The target is gamma-glutamylcyclotransferase AIG2-like domain-containing protein, or possibly one domain of it: MFAIVYGTLKQGHSNNGILKNSKFVVGGVVRGFKLYYAGFPVAAPSEGDCIKVEVWDIGNPENDKTATETLQRLDWLEGYREDAPDGSMYLRKPVTVFTDDGGRVEGQMYVGNSRSWRDFKAMREMGKDETGIYQWP

The starting binder is an antibody Fv: VH: QVQLVQSGAEVKKPGSSVKVSCKASGYTFTDYFINWVRQAPGQGLEWMGEILPGYDLLYYNEKFKAKATITADKSTSTAYMELSSLRSEDTAVYYCARIDVRGNLVMDYWGQGTTVTVSS VL: DIQMTQSPSSLSASVGDRVTITCRASQDIFPILNWYQQKPGKAPKLLIYYADNLQSGVPSRFSGSGSGTDFTFTISSLQPEDIATYFCQQNFGATPTFGGGTKVEIK

Folding the sequences together gives this model.
Amino acid sequence: MFAIVYGTLKQGHSNNGILKNSKFVVGGVVRGFKLYYAGFPVAAPSEGDCIKVEVWDIGNPENDKTATETLQRLDWLEGYREDAPDGSMYLRKPVTVFTDDGGRVEGQMYVGNSRSWRDFKAMREMGKDETGIYQWP
Amino acid sequence: QVQLVQSGAEVKKPGSSVKVSCKASGYTFTDYFINWVRQAPGQGLEWMGEILPGYDLLYYNEKFKAKATITADKSTSTAYMELSSLRSEDTAVYYCARIDVRGNLVMDYWGQGTTVTVSS
Amino acid sequence: DIQMTQSPSSLSASVGDRVTITCRASQDIFPILNWYQQKPGKAPKLLIYYADNLQSGVPSRFSGSGSGTDFTFTISSLQPEDIATYFCQQNFGATPTFGGGTKVEIK
Repeated sequence: MFAIVYGTLKQGHSNNGILKNSKFVVGGVVRGFKLYYAGFPVAAPSEGDCIKVEVWDIGNPENDKTATETLQRLDWLEGYREDAPDGSMYLRKPVTVFTDDGGRVEGQMYVGNSRSWRDFKAMREMGKDETGIYQWP
Repeated sequence: QVQLVQSGAEVKKPGSSVKVSCKASGYTFTDYFINWVRQAPGQGLEWMGEILPGYDLLYYNEKFKAKATITADKSTSTAYMELSSLRSEDTAVYYCARIDVRGNLVMDYWGQGTTVTVSS
Repeated sequence: DIQMTQSPSSLSASVGDRVTITCRASQDIFPILNWYQQKPGKAPKLLIYYADNLQSGVPSRFSGSGSGTDFTFTISSLQPEDIATYFCQQNFGATPTFGGGTKVEIK
């Protein structure tokens, strides 16, 4: 399973320690999203926009205890409730990453739950880099 | 060694303006939000707005959008907040505080505060 | 804006007492709540972030708990240097907001 991270889980950021038993694979972009800030970075759907991400290999949560524990800690951090997704802070969703080496990978990314973040337009929007891509610094 | 040092106390007449400074040292100024928080007697703490100097990001609490102007000078690592059309209810202590975008996203270091007194 | 209702507004306790302060949010803010200490004439100081994480250098007698709408801050054994006003602060909404504060005194 690939975890796709864009905020405090990135290398050099406060929550990266959750990925201590995981491996960084490659950087890339995810299309169709922009970033907001409301106490945490929040990816939200936005047609025509892109966000900069990191791809991390967490192993196989279905048959590796370490990978299961990593996924549980990610879900805990992101407030994702698999059995009650509507009450979640973020939703864990499949995304395609267009990798920096020119490839593509499929992974799981935590995106803002519109039921929890009721009005993204009222939130503080993050800036873009020189290429027009949203990035958490 | 992280420090936010604010300008000194101000006594102002109604209708005038004041510009409070917040000089940062001991860290990379452009990597941190500078937040402004006011504390008026009897009202507690109120967040006024923030700036991320490295990204030209600037947000205001709607309550203060017409009152305050937040700026930063990257060359001197100094944030500013100007209060316009001062009234007696603007009498308060004004704090700057930083948020590390790579850290826990909390106001971890605060300036000492600047007392602004507006009296006729 | 998310309203934070903090209680009590003041309390008086003896050295060694357990002190408990509560904050209630007007909506679900998950664990995105901080606690600050402010001594007279001083800037606020961060004690606890994300409901239950102790900031570096803060004594272990301070703790926090809660998620959703109801949050608790505890001093396990009140010390003379803990005379201060304590504030909760949510950082989930578009505008950070603070509780009204709790003034803690030693009798």

The site is mostly loops. The heavy chain meets the strand residue Tyr37, the loop around Ser14 and the stretch from Arg124 to Pro137, while the light chain covers Gly39, Phe40, Met89 and Trp117. Binder residues carry H: or L: for their chain, target residues have no prefix, and numbering runs sequentially along each chain rather than by an antibody scheme. All structures and outcomes here are a model's predictions, not laboratory measurements.

The first mutant, H:I99A in CDR-H3, is predicted to bind much worse than the starting design. H:Ile99 only grazes Tyr37, yet with alanine the model cannot place the binder reliably. So light a contact hardly explains the loss; the isoleucine may support the loop's shape.

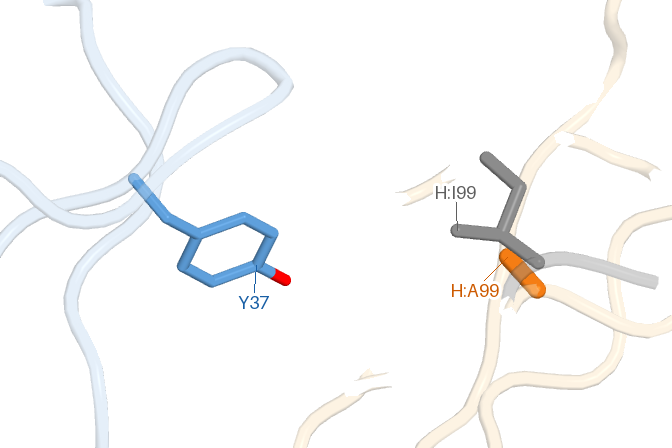
H:I99A beside Tyr37, with the old side chain in gray, the new one in orange and target residues in blue. Throughout, dashed lines are the polar contacts of just the one model drawn; the text counts only contacts that most of the models share.

Pairing L:N91Q with L:F92N in CDR-L3 gives worse predicted binding. The glutamine keeps the backbone hydrogen bond to Gly39 and adds another. But where L:Phe92 lies against Met89, Ser116 and Trp117, the small, polar asparagine only skims the surface. Lost aromatic packing is a plausible cause, though the pair cannot separate the two effects.

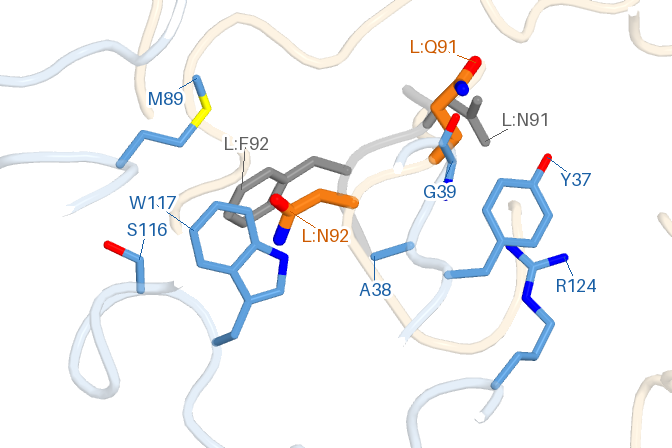
L:N91Q and L:F92N with target residues including Gly39, Met89 and Trp117.

With L:F30M in CDR-L1, predicted binding falls sharply. L:Phe30 spreads over Gly87, Ser88, Met89 and Ser116, whereas the methionine mutant finds no dependable binding position. Methionine is hydrophobic too, so the patch may need a rigid, flat ring.

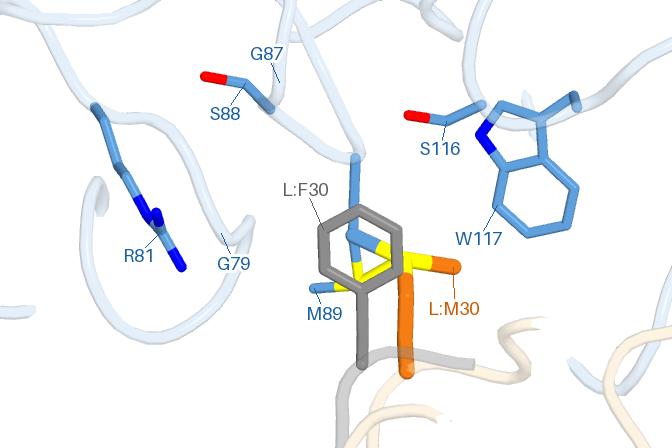
L:F30M near Gly87, Ser88, Met89 and Ser116.

H:L57V in CDR-H2 is predicted to bind better and becomes the working design. The leucine touches Met126, while the shorter valine meets Tyr37. Around it, H:Phe33 gains Trp136, H:Trp47 gains Arg124 and H:Leu52 takes over Met126, although H:Arg102 loses its hydrogen bond to Pro137. A smaller side chain may let its neighbors settle closer to the target.

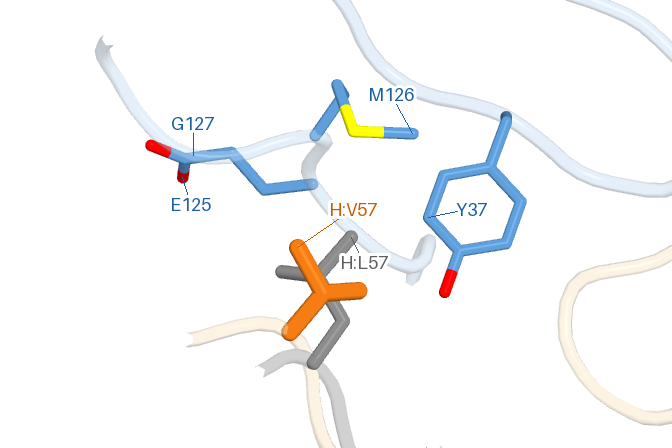
H:L57V with Tyr37, Glu125, Met126 and Gly127.

In the same loop, H:L52Q is predicted to bind worse than this new working design. The leucine rests on Met126, but glutamine just brushes Pro137. Other residues pick up Met126, apparently without making up for a polar amide in a greasy spot.

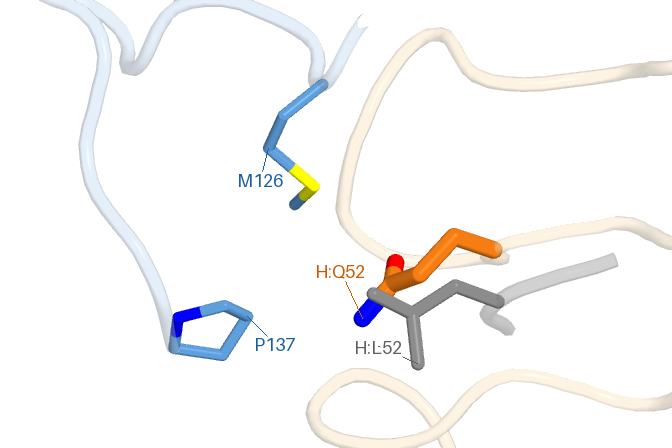
H:L52Q next to Met126 and Pro137.

H:L105P in CDR-H3 lowers predicted binding. Leucine lies against Gly39, Phe40 and Trp136; proline keeps Gly39 and Trp136 but exchanges Phe40 for Thr8. H:Phe33 also slips off Trp136. The compact ring probably fills this aromatic surrounding less well, and it may strain the loop.

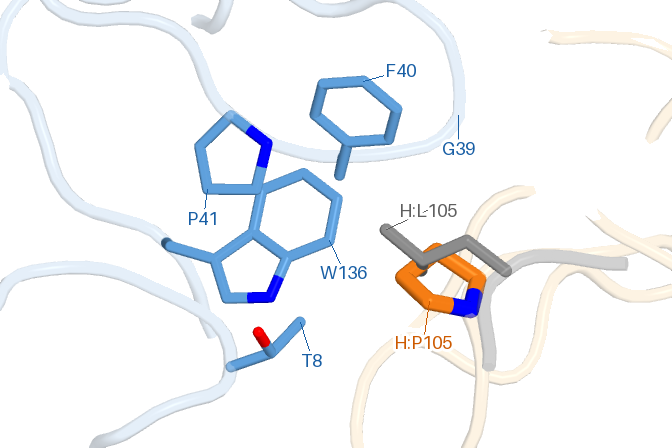
H:L105P among Thr8, Gly39, Phe40 and Trp136.

Predicted binding stays about the same with H:Y59F in CDR-H2, and the tyrosine is kept. Removing its hydroxyl costs the hydrogen bond to the Glu125 backbone and the contact with Tyr37, but the ring still sits on Arg124 and Glu125. The ring seems to be the useful part.

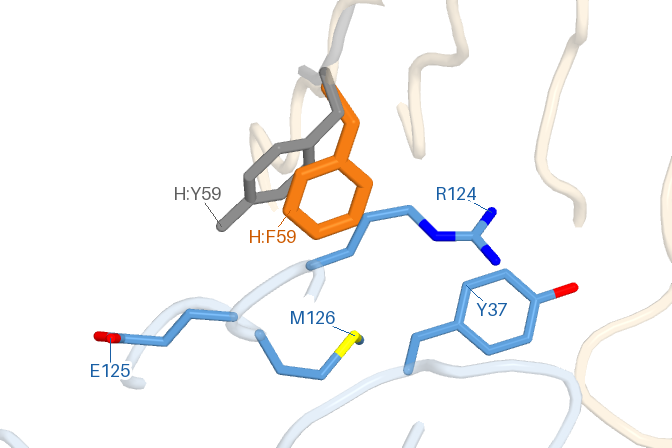
H:Y59F with Tyr37, Arg124 and Glu125.

The mutant L:F92L is predicted to bind worse. Leucine holds on to Trp117 but loses Met89 and Ser116. Together with the earlier asparagine, this suggests that the position needs the breadth of an aromatic ring as well as its hydrophobicity.

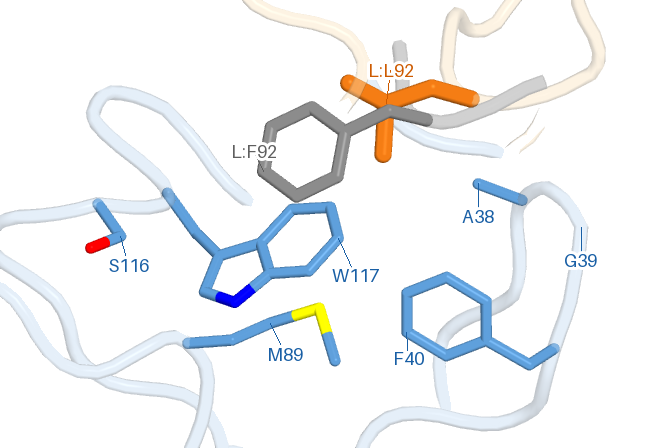
L:F92L near Met89, Ser116 and Trp117.

H:L52D is predicted to bind far worse. Leucine's contact with Met126 gives way to a complex the model cannot settle on. Burying a charge is usually costlier than burying an amide, which would explain why aspartate fares even worse here than glutamine.

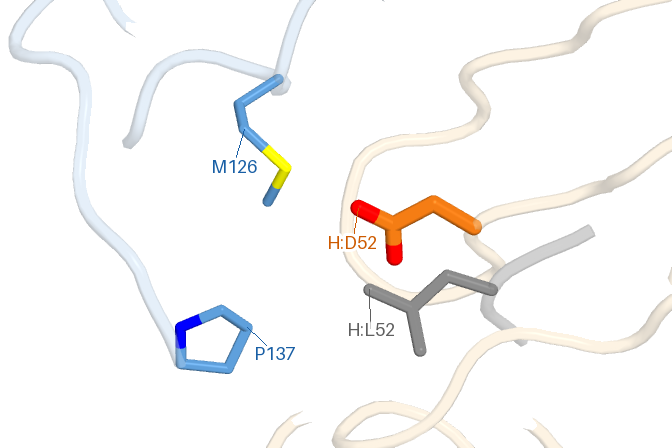
H:L52D beside Met126 and Pro137.

L:P31Y in CDR-L1 improves predicted binding and joins the working design. The proline makes no consistent contact, while tyrosine reaches Phe40, Leu77 and Met89 and hydrogen-bonds to the Leu77 backbone. Hydrogen bonds also appear from L:Tyr50 to the Gly39 backbone and from L:Asn91 to Arg124. Tyrosine likely suits this spot because it offers both a ring for the hydrophobic surface and a polar tip for the backbone.

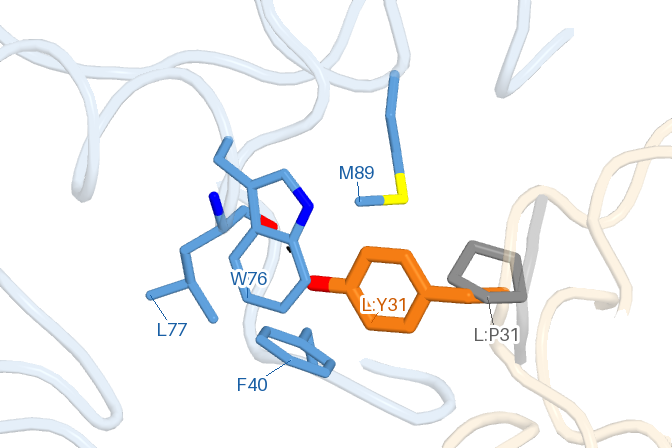
L:P31Y with Phe40, Trp76, Leu77 and Met89.

H:N104H in CDR-H3 leaves predicted binding essentially unchanged and is not adopted. Asparagine lightly touches Ser14 and Gly39, and histidine sits more firmly on Ser14. That gain may be offset by H:Val101 losing its packing against Trp136.

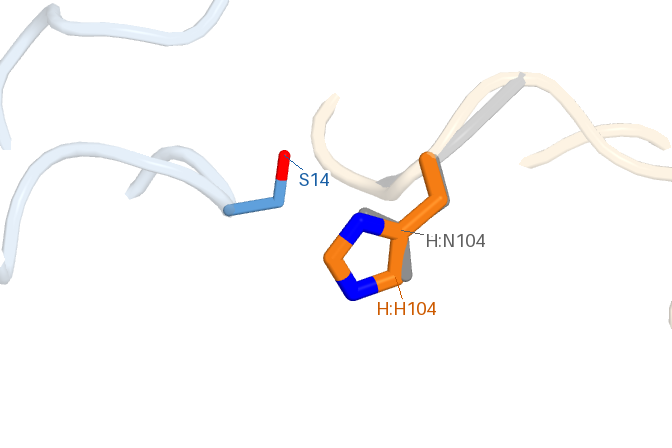
H:N104H next to Ser14.

With L:A94L in CDR-L3, the binder is predicted to bind worse. The alanine's backbone hydrogen-bonds to Arg124; leucine loses that bond and leans on Ala122 and Met123. L:Phe30 also leaves Gly87, and L:Phe92 leaves Ser116, so the added bulk may nudge the light chain out of place.

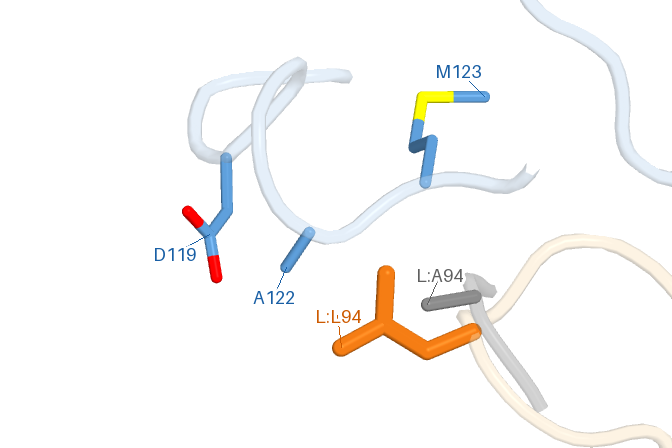
L:A94L with Asp119, Ala122 and Met123.

Combining H:N104H with L:N91S makes no real difference to predicted binding, so neither is carried forward. Histidine again rests on Ser14. Serine gives up the asparagine's packing on Gly39 and its hydrogen bond to Arg124, but preserves the backbone bond to Gly39. Since histidine alone is neutral, the L:Asn91 side chain appears to matter little.

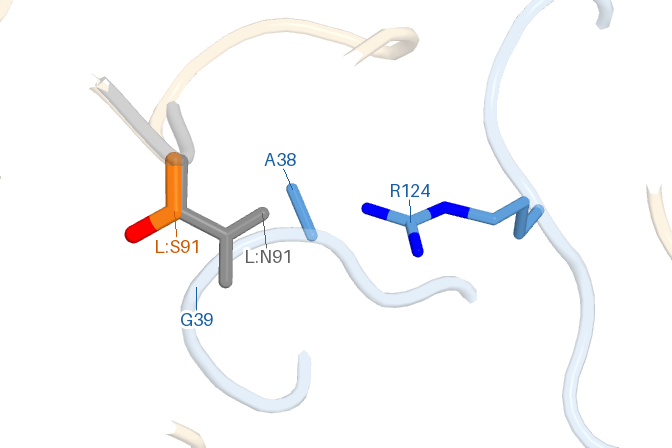
L:N91S near Ala38, Gly39 and Arg124.

L:F30I brings a large drop in predicted binding. Of the phenylalanine's partners, isoleucine keeps only Met89, losing Gly87, Ser88 and Ser116, and L:Ile32 comes off Met89. As with methionine, a nonaromatic side chain seems unable to stand in for the flat ring.

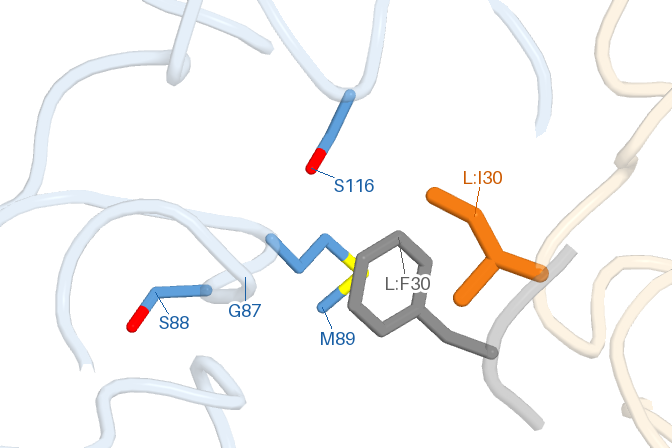
L:F30I with Gly87, Ser88, Met89 and Ser116.

H:E50M in CDR-H2 is predicted to bind worse. In the working design, the glutamate forms a salt bridge with Arg124 and a hydrogen bond with Tyr37. Methionine still touches both residues but makes neither bond, which suggests that the charge matters beyond the space it fills.

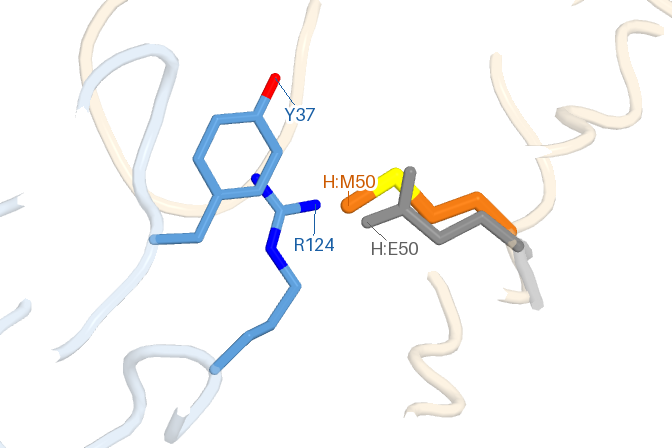
H:E50M beside Tyr37 and Arg124.

Together, H:V101P in CDR-H3 and L:Y50R in CDR-L2 are predicted to bind better, and both are kept. Proline retains the valine's backbone hydrogen bond to Trp136 and its packing on Trp136 and Pro137. Arginine stays on Phe40 but lacks the tyrosine's hydrogen bond to Gly39, and H:Tyr55 gains Met126. These contacts do little to explain the improvement. Proline might stiffen the loop, or arginine might pair its charge with the Phe40 ring, but neither substitution is tested alone.

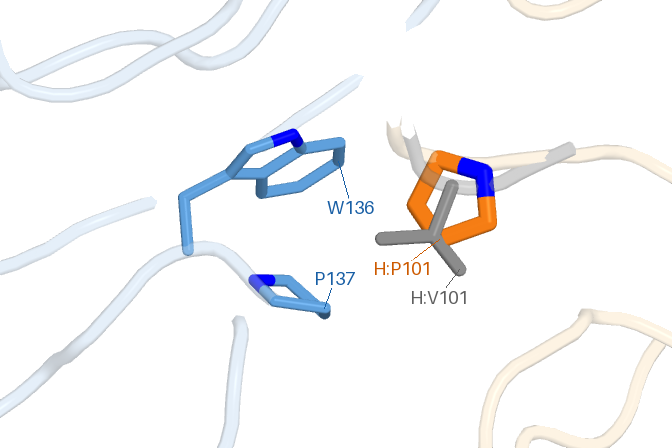
H:V101P against Trp136 and Pro137.

The best design overall carries H:L57V, H:V101P, L:P31Y and L:Y50R. It is predicted to bind far better than the start, with a confidently modelled interface.

Its sequence is: VH: QVQLVQSGAEVKKPGSSVKVSCKASGYTFTDYFINWVRQAPGQGLEWMGEILPGYDVLYYNEKFKAKATITADKSTSTAYMELSSLRSEDTAVYYCARIDPRGNLVMDYWGQGTTVTVSS VL: DIQMTQSPSSLSASVGDRVTITCRASQDIFYILNWYQQKPGKAPKLLIYRADNLQSGVPSRFSGSGSGTDFTFTISSLQPEDIATYFCQQNFGATPTFGGGTKVEIK

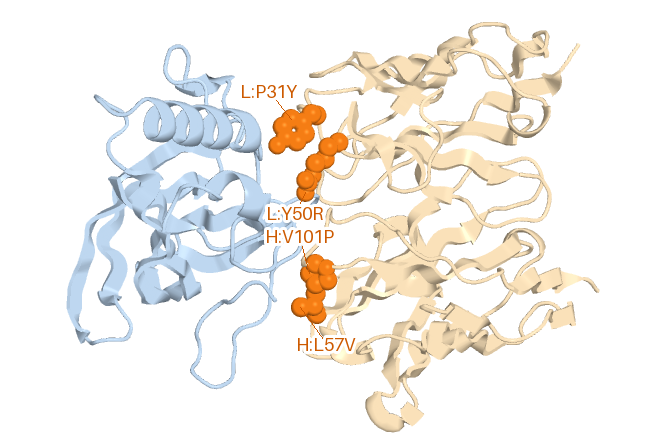
The final complex, with the target in pale blue, the binder in pale orange and side chains that differ from the start as orange spheres.

For this target, the predictions favor aromatic rings around Met89: phenylalanine at L:30 and L:92, and tyrosine at L:31 reaching toward Phe40 and Leu77. On the heavy chain they favor glutamate at H:50 for Arg124 and Tyr37, a compact valine at H:57, either tyrosine or phenylalanine at H:59, and leucine at H:105 against Phe40 and Trp136. Proline at H:101 and arginine at L:50 are favored as a pair. Backbone hydrogen bonds to Ser14, Gly39, Arg124 and Trp136 complete the modelled interface, while the side chains at H:104 and L:91 show some freedom.

The predictions argue against nonaromatic replacements at L:30 or L:92, removing the charge at H:50, bulk at L:94 and proline at H:105. They also discourage a polar or charged residue at H:52 and trimming H:Ile99, even though neither position makes a firm target contact in the final model.